# Mutating a nanobody against an aminoglycoside phosphotransferase

The target is an aminoglycoside phosphotransferase from Streptacidiphilus.

Target sequence: MTTQLGDDAHYVDTTARLFGWLVDWQESGRLLLRRGEWVAQVHFSASRAFVRSLVHGPARESRELGLTETIKLLEREGFPVPRLGS

Starting nanobody, numbered sequentially rather than by an antibody scheme: QVQLQESGGGLVQTGGSLRLSCKASGRTSDIHTMAWSRQAPGKQREFVASIGWSSGSAYYSGSVKGRFTVSRDNAKETVYLQMNDLKPEDSAVYYCAAIVLVNGRLTAESPVYWGRGTQVTVSS

Structure prediction before any mutation:
């Protein structure tokens, strides 16, 4: 259905923002996410479906992650809990 | 500023249902996306579901898809999370969040506001 053409992009974008990553949509349609020493470059198809993430962490090692692994990284390395009452 | 207040948490048996509410107040016209996350003791906070404030488009994590439904009532400035077929692993504090526009646009600097959370406990 039509909502699935952008579902993965919305999922990644929203999760990144919720967990305190800097979110930079590039002219190519790729998404660059930054959090501390972590950098993720997320690739989408023309229909906005997730293709892969190319990720660097503190160990400088480059890895290719699938969608689930990407989401788990965003949650793990992000800011999961805001200050109460701020 | 946007303030968020969750309600509807409680104790429920496995297989049961609960409906959480999140009431938004303040500059609610600036809200772009509302979302639910959860955190169980000793675990990382995880995304549960989100819904576009204007679009109504909803998205779910794989762990809740098919069991949970997010919805909105913009006239009441409220989003809901209907949780069906609850399991002990759904026990957590559930947090509501809002991603907010800056000057009418979603930007890299768009702020996120969080509620204080509501406890859901699913007993066997």

All structures and changes in binding described here are computed predictions, and none has been confirmed by measurement.

1. The first mutant carries T107R, in CDR3, and predicted binding is essentially unaffected by it. The binder's T107 hydrogen-bonds to target R17 through its backbone, and arginine keeps that bond without adding a contact of its own, which probably explains the indifference. Elsewhere, binder E46 comes near the like-charged target E75. The starting design remains the incumbent.

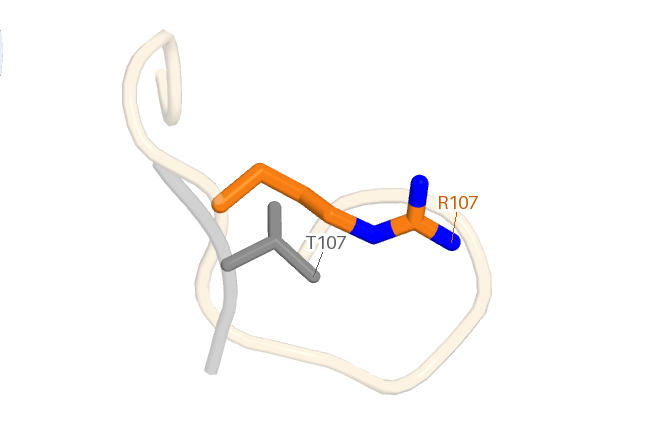
T107R, with no target residue near enough to draw; in the close-ups the old side chain is gray, the new one orange and any target residues blue. Only one of the repeated predictions is pictured each time, with dashes for its possible hydrogen bonds; some don't hold up in repeat predictions, and the text doesn't count them.

2. The sequence containing Y59Q, in CDR2, is predicted to bind about as tightly as the incumbent. The tyrosine lies against target D7 and H10, where a loop runs into a helix. Glutamine reaches the same residues and adds a hydrogen bond to D7, which may just make up for the loss of the ring. The mutation is not kept.

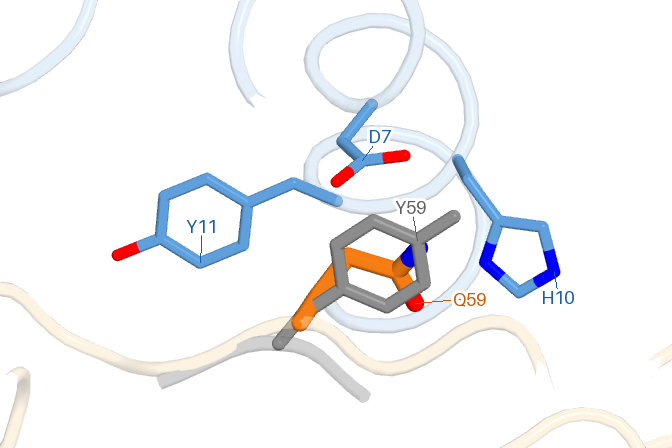
Y59Q beside target D7, H10 and Y11.

3. For the L106D mutant, in CDR3, the computed strength of binding holds roughly steady. Leucine rests against target R17, and although aspartate could in principle pair with that arginine, it finds no lasting partner. The nanobody shifts, losing the bond from its T107 to target R17, while its S110 now hydrogen-bonds to R17 and its V112 meets target L18. These exchanges seem to cancel, and the incumbent stands.

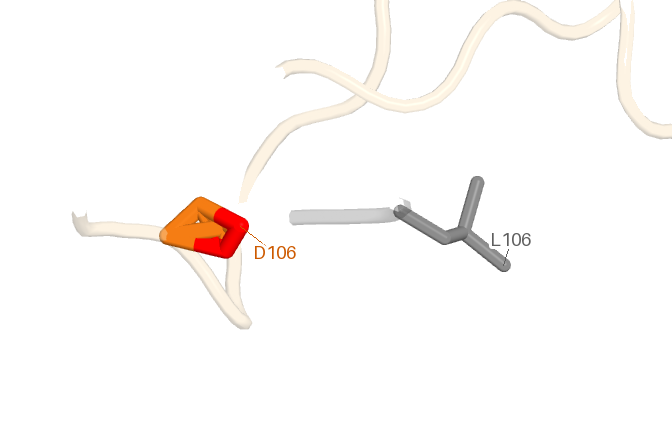
L106D, with the old binder laid onto the new pose and no target residue near enough to draw.

4. Y59F+A108S+E109D, spanning CDR2 and CDR3, is predicted to favor binding. Phenylalanine keeps the tyrosine's packing against target D7 and H10. Binder A108 only grazes target R17 and V23, whereas S108 forms a main-chain hydrogen bond with the backbone of V23, a strand residue. Binder D109 brushes target L22, where the glutamate had no stable contact. The binder's V112 also gains packing against target L18, and its E46 approaches target E75. The backbone pairing is a plausible source of the gain, but this mutant cannot separate the three mutations. It becomes the incumbent.

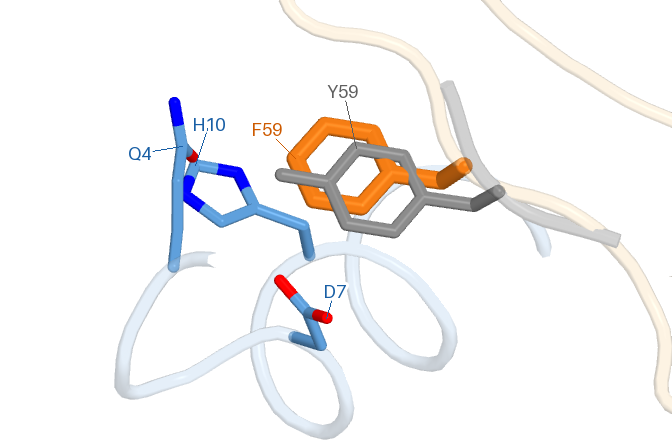
Y59F beside target Q4, D7 and H10.

5. Here F59L is examined, and predicted binding is greatly diminished by it. The phenyl ring lies against target D7 and H10, but with leucine the nanobody can no longer be placed reliably on the target, so there are no new contacts to interpret. Glutamine was tolerated here in the starting design, which argues against a simple need for a ring. The branched shape of leucine may fit poorly, though that is a guess. F59 stays.

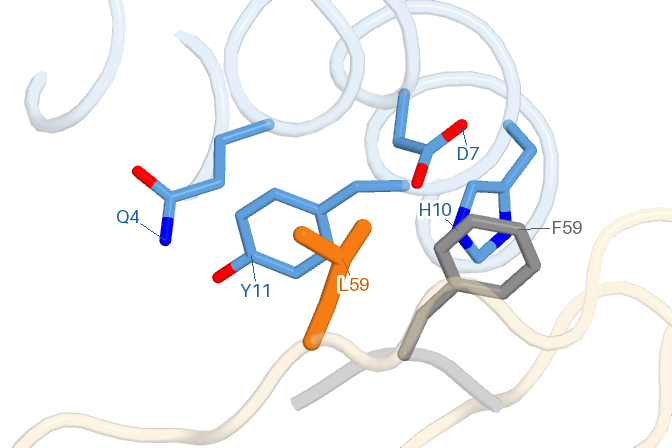
F59L with target Q4, D7, H10 and Y11.

6. The sequence containing the reversion F59Y is expected to bind with much the same tightness. Either ring sits against target D7 and H10, and the hydroxyl finds no partner in this pose. Since this mutant differs from the start only by A108S+E109D, the earlier gain probably belongs to one or both of those CDR3 mutations. The incumbent keeps F59.

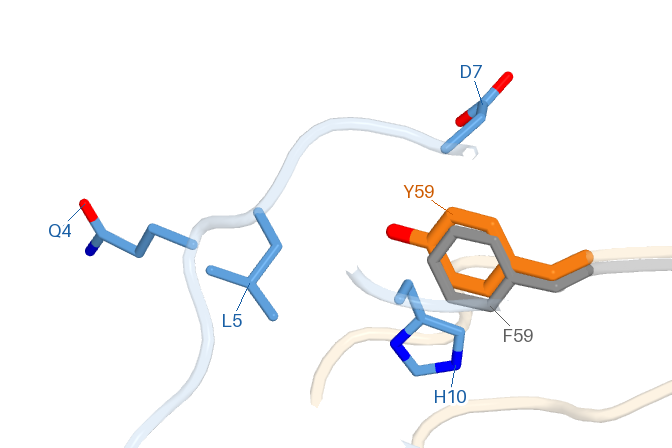
F59Y with target Q4, L5, D7 and H10.

7. For the S108G mutant, the predicted strength of binding shrinks sharply. Serine pairs its backbone with that of target V23, while the glycine mutant yields no trustworthy arrangement of the complex. Glycine has the main-chain atoms to make the same bond, so the cause may be conformational: a more flexible CDR3 would pay more to settle against the target strand. S108 is retained.

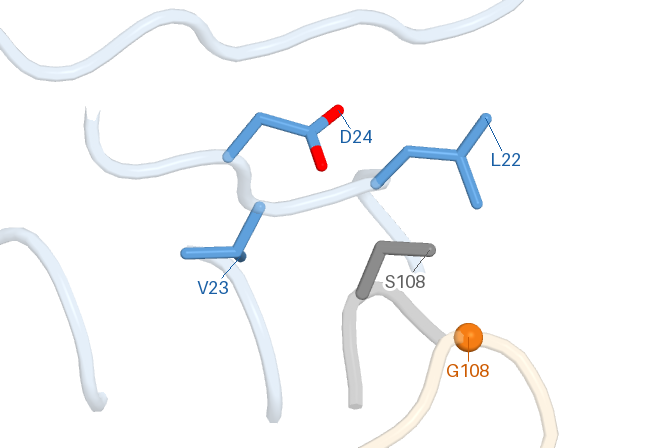
S108G laid onto the earlier design's pose, with target L22, V23 and D24.

8. F59R, within CDR2, disfavors binding in the prediction. Arginine preserves the ring's contacts with target D7 and H10, and adds a salt bridge to D7 and a hydrogen bond to the backbone of target L5. These contacts do not explain the loss. Desolvating and ordering a long, charged side chain may cost more than the new bonds return. The incumbent is unchanged.

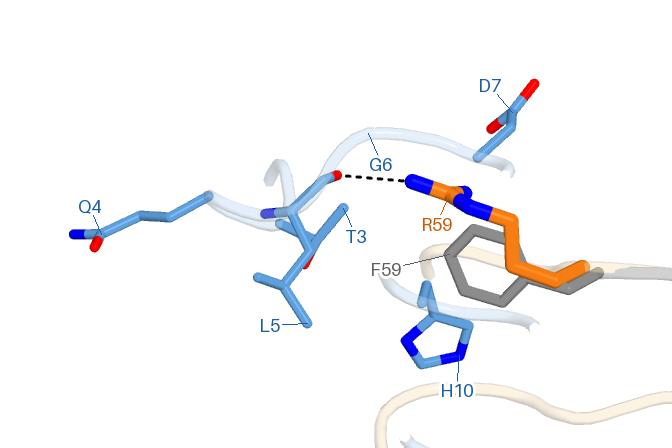
F59R among target T3, Q4, L5, G6, D7 and H10.

9. The next mutation is S50L, in CDR2, and modelled binding is enhanced by it. Serine scarcely reaches target T14, whereas leucine lies across both H10 and T14, a turn apart on the target helix. It probably fills a gap, offering nonpolar surface to the histidine ring and the threonine methyl. The pose adjusts as well: binder T33 hydrogen-bonds to target H10, binder V112 meets target R17, and binder E46 moves away from target E75, although the binder's F47 and I99 lose touch with target L18. This mutant becomes the incumbent.

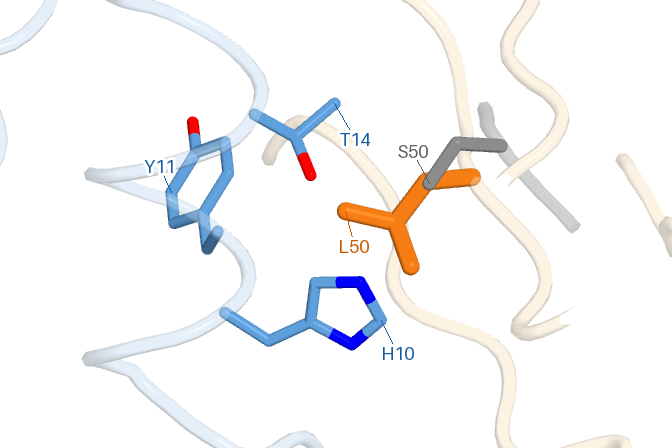
S50L beside target H10, Y11 and T14.

10. The sequence containing S57N+F59N+T107G is predicted to bind about as tightly as the new incumbent. Binder position 57 gives up a marginal contact with target Q4. Binder F59, which since the shift lies against target G6 and D7, gives way to an asparagine that leans on target Y11. Glycine at 107 preserves the backbone bond to target R17, and binder R45 gains a hydrogen bond to the main chain of target F79. Opposing effects could be hidden in the sum, and none of the mutations is carried forward.

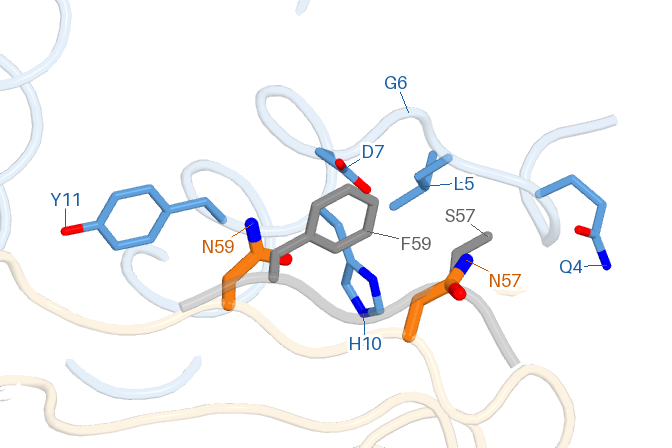
F59N and S57N with target Q4, L5, G6, D7, H10 and Y11.

11. For L50R+A58D+S110R, the computed strength of binding falls steeply. Arginine at 50 still lies on target H10 and T14, but puts a charge where leucine was nonpolar. Binder D58 loses the alanine's faint contact with target G6, and binder R110 only skims target R17, as the serine did. The pose moves, returning binder F47 and I99 to target L18. Partial burial of the charge at 50 and repulsion near target R17 are both possible causes, but neither is isolated. The incumbent stays.

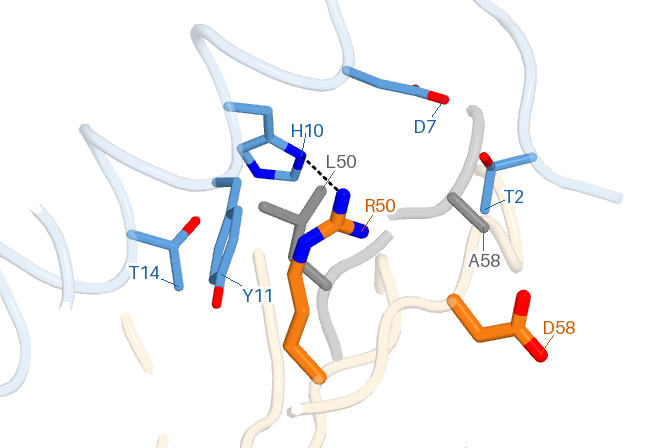
L50R and A58D with target T2, D7, H10, Y11 and T14.

12. G52I, within CDR2, is predicted to disfavor binding. Glycine hardly contacts target H10; isoleucine presses against it, and the hydrogen bond from binder T33 to that histidine disappears. The added bulk seems to displace a useful polar contact, and a β-branched residue may also strain a loop built around glycine. G52 is kept.

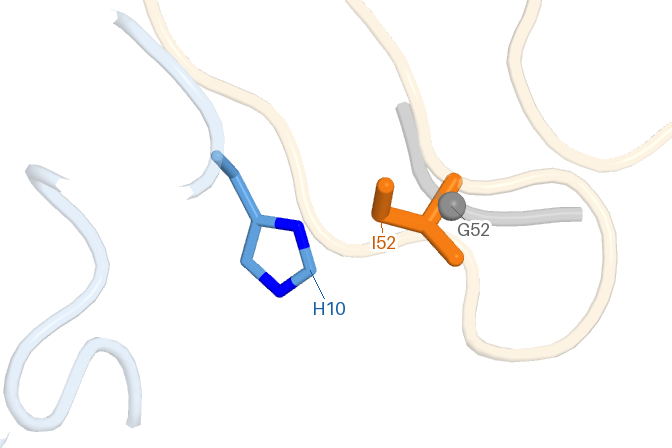
G52I beside target H10.

13. Here L50F is examined, and expected binding is diminished by it. Phenylalanine keeps the leucine's contacts with target H10 and T14 and extends to Y11. Binder H32 and Q44 also gain hydrogen bonds to the backbones of target T3 and R76, respectively. Nothing in these contacts accounts for the decline, though a large, rigid ring may fit this spot on the helix less comfortably than leucine. L50 remains.

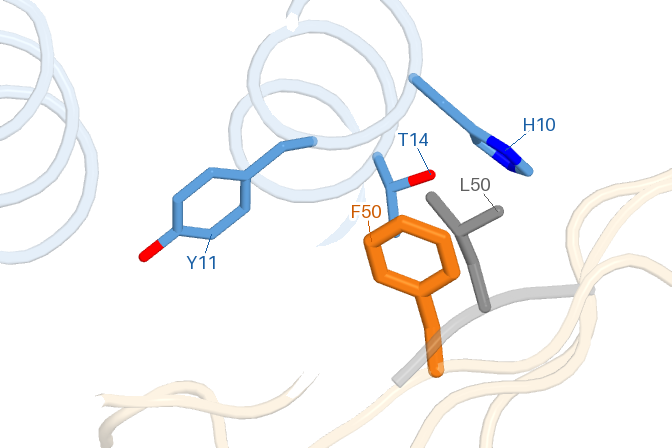
L50F beside target H10, Y11 and T14.

14. The sequence containing T107S binds with about the same predicted tightness. Removing the threonine methyl leaves the backbone hydrogen bond to target R17 intact. Arginine and glycine preserved it too, so this position appears to contribute through its main chain, with little regard to the side chain. The incumbent keeps T107.

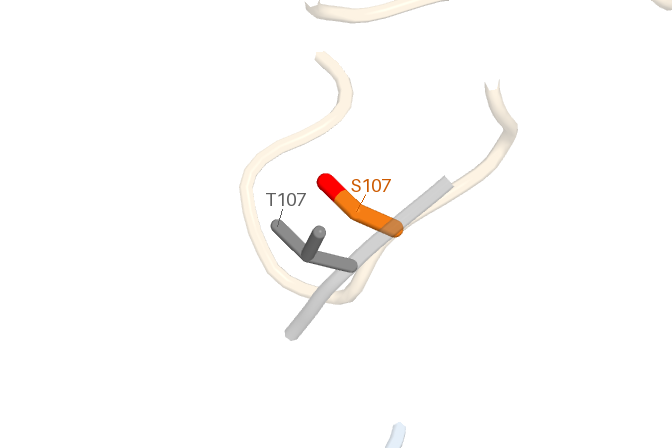
T107S, with no target residue near enough to draw.

15. For S57T+I99G+L106I, the modelled strength of binding drops a long way. Binder T57 trades the serine's slight contact with target Q4 for packing and a hydrogen bond at target D7. Glycine at 99 loses the isoleucine's hold on target T14 and R17, and residue 106 moves from target R17 to H10, D13 and W25. In the shifted pose, binder H32, T33 and F47 pick up target H10, T14 and F19, respectively, while binder A35, Q44 and L50 let go of target L18, R76 and H10. Removing the I99 side chain from the helix face is a likely cause, but the other mutations cannot be cleared. None is kept.

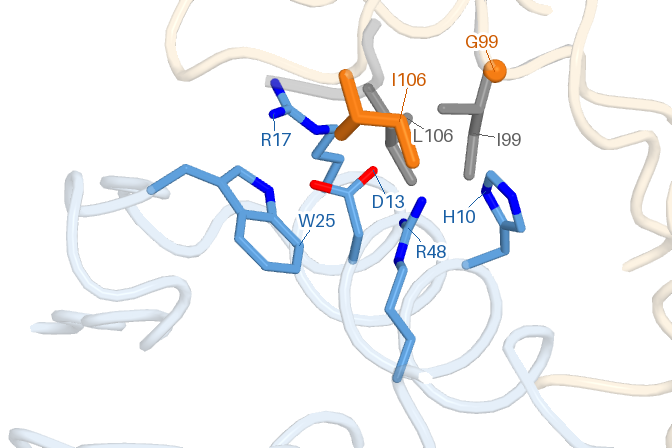
L106I and I99G, with the old binder laid onto the new pose, beside target H10, D13, R17, W25 and R48.

16. L50K, within CDR2, strongly disfavors binding in the prediction. Leucine covers target H10 and T14, and with lysine no dependable model of the complex emerges. There are no new contacts to read, but the result agrees with the arginine-containing triple mutant in suggesting that this site accommodates a positive charge badly. The incumbent stands.

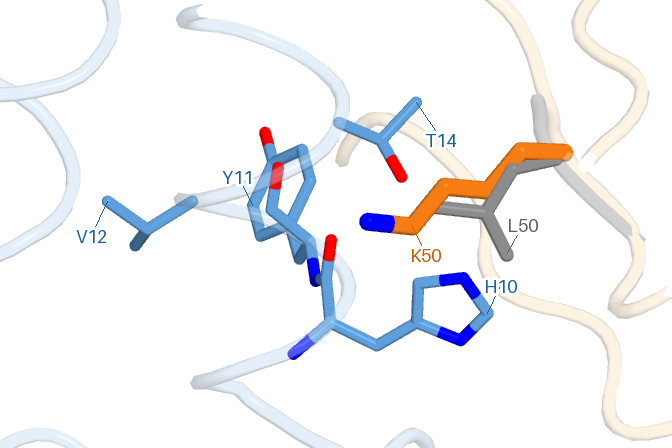
L50K laid onto the earlier design's pose, with target H10, Y11, V12 and T14.

17. Here F59Y is examined again, now alongside L50, and predicted binding is enhanced by it. Phenylalanine lies against target G6 and D7, whereas tyrosine contacts target D7, D8 and Y11 and hydrogen-bonds to D8. Binder H32 gains packing against target Q4, the backbone of binder W53 bonds to that same glutamine, and binder Q44 bonds to the backbone of target E75. The same mutation was neutral before S50L, so the pose that comes with leucine probably puts the hydroxyl within reach of a partner. This mutant becomes the incumbent.

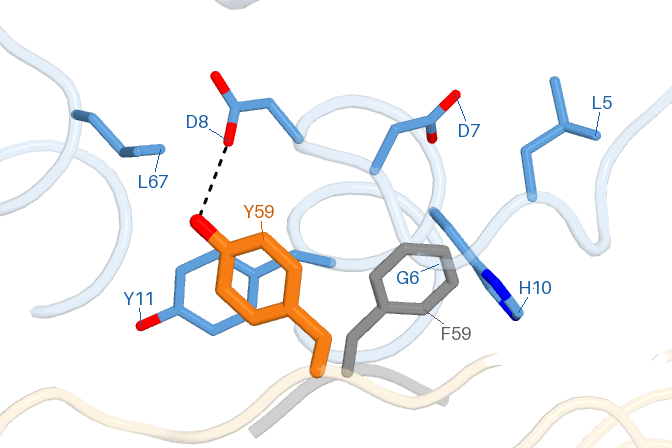
F59Y among target L5, G6, D7, D8, H10, Y11 and L67.

The best design overall is this last incumbent, which differs from the start by S50L+A108S+E109D, position 59 having returned to tyrosine. It is predicted to bind far better than the starting nanobody, and its interface is modelled with confidence.

Final sequence: QVQLQESGGGLVQTGGSLRLSCKASGRTSDIHTMAWSRQAPGKQREFVALIGWSSGSAYYSGSVKGRFTVSRDNAKETVYLQMNDLKPEDSAVYYCAAIVLVNGRLTSDSPVYWGRGTQVTVSS

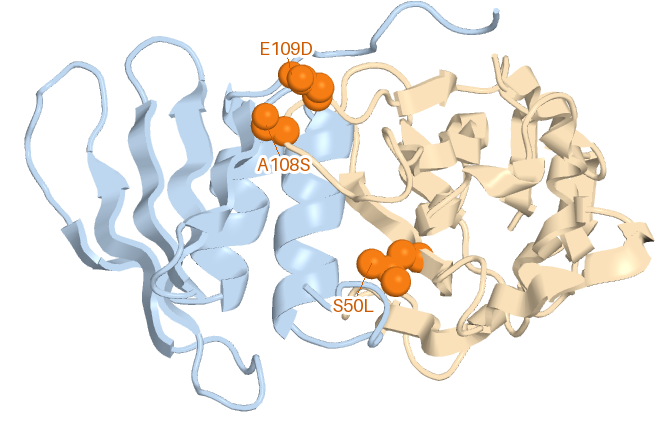
The whole final complex, with the target pale blue, the binder pale orange and the side chains that differ from the start as orange spheres.

The predictions favor a binder that covers the target's helical face of H10, Y11, T14, R17 and L18 with mostly nonpolar side chains, here A35, F47, L50, I99, L106, V112 and W114. Polar contacts surround that core. The binder's H32 and residues 53 to 55 hold target T3 and Q4, its T33 bonds to target H10, and its framework residues Q44 and R45 engage target E75, R76, L18 and F19. Many of these positions were never mutated, so their importance is inferred from the model alone.

Among the positions varied, the predictions favor a medium-sized aliphatic side chain at 50 and, once leucine is there, a tyrosine at 59 that can bond to target D8. They also favor glycine at 52, the S108 and D109 pair beside target L22 and V23, and probably isoleucine at 99. Position 107 is permissive, apparently because it binds through its backbone. They count against a positive charge or phenylalanine at 50, bulk at 52, leucine or arginine at 59, and glycine at 108. Extra contacts alone are a poor guide on this target, since F59R and L50F both add them and are still predicted to bind more weakly.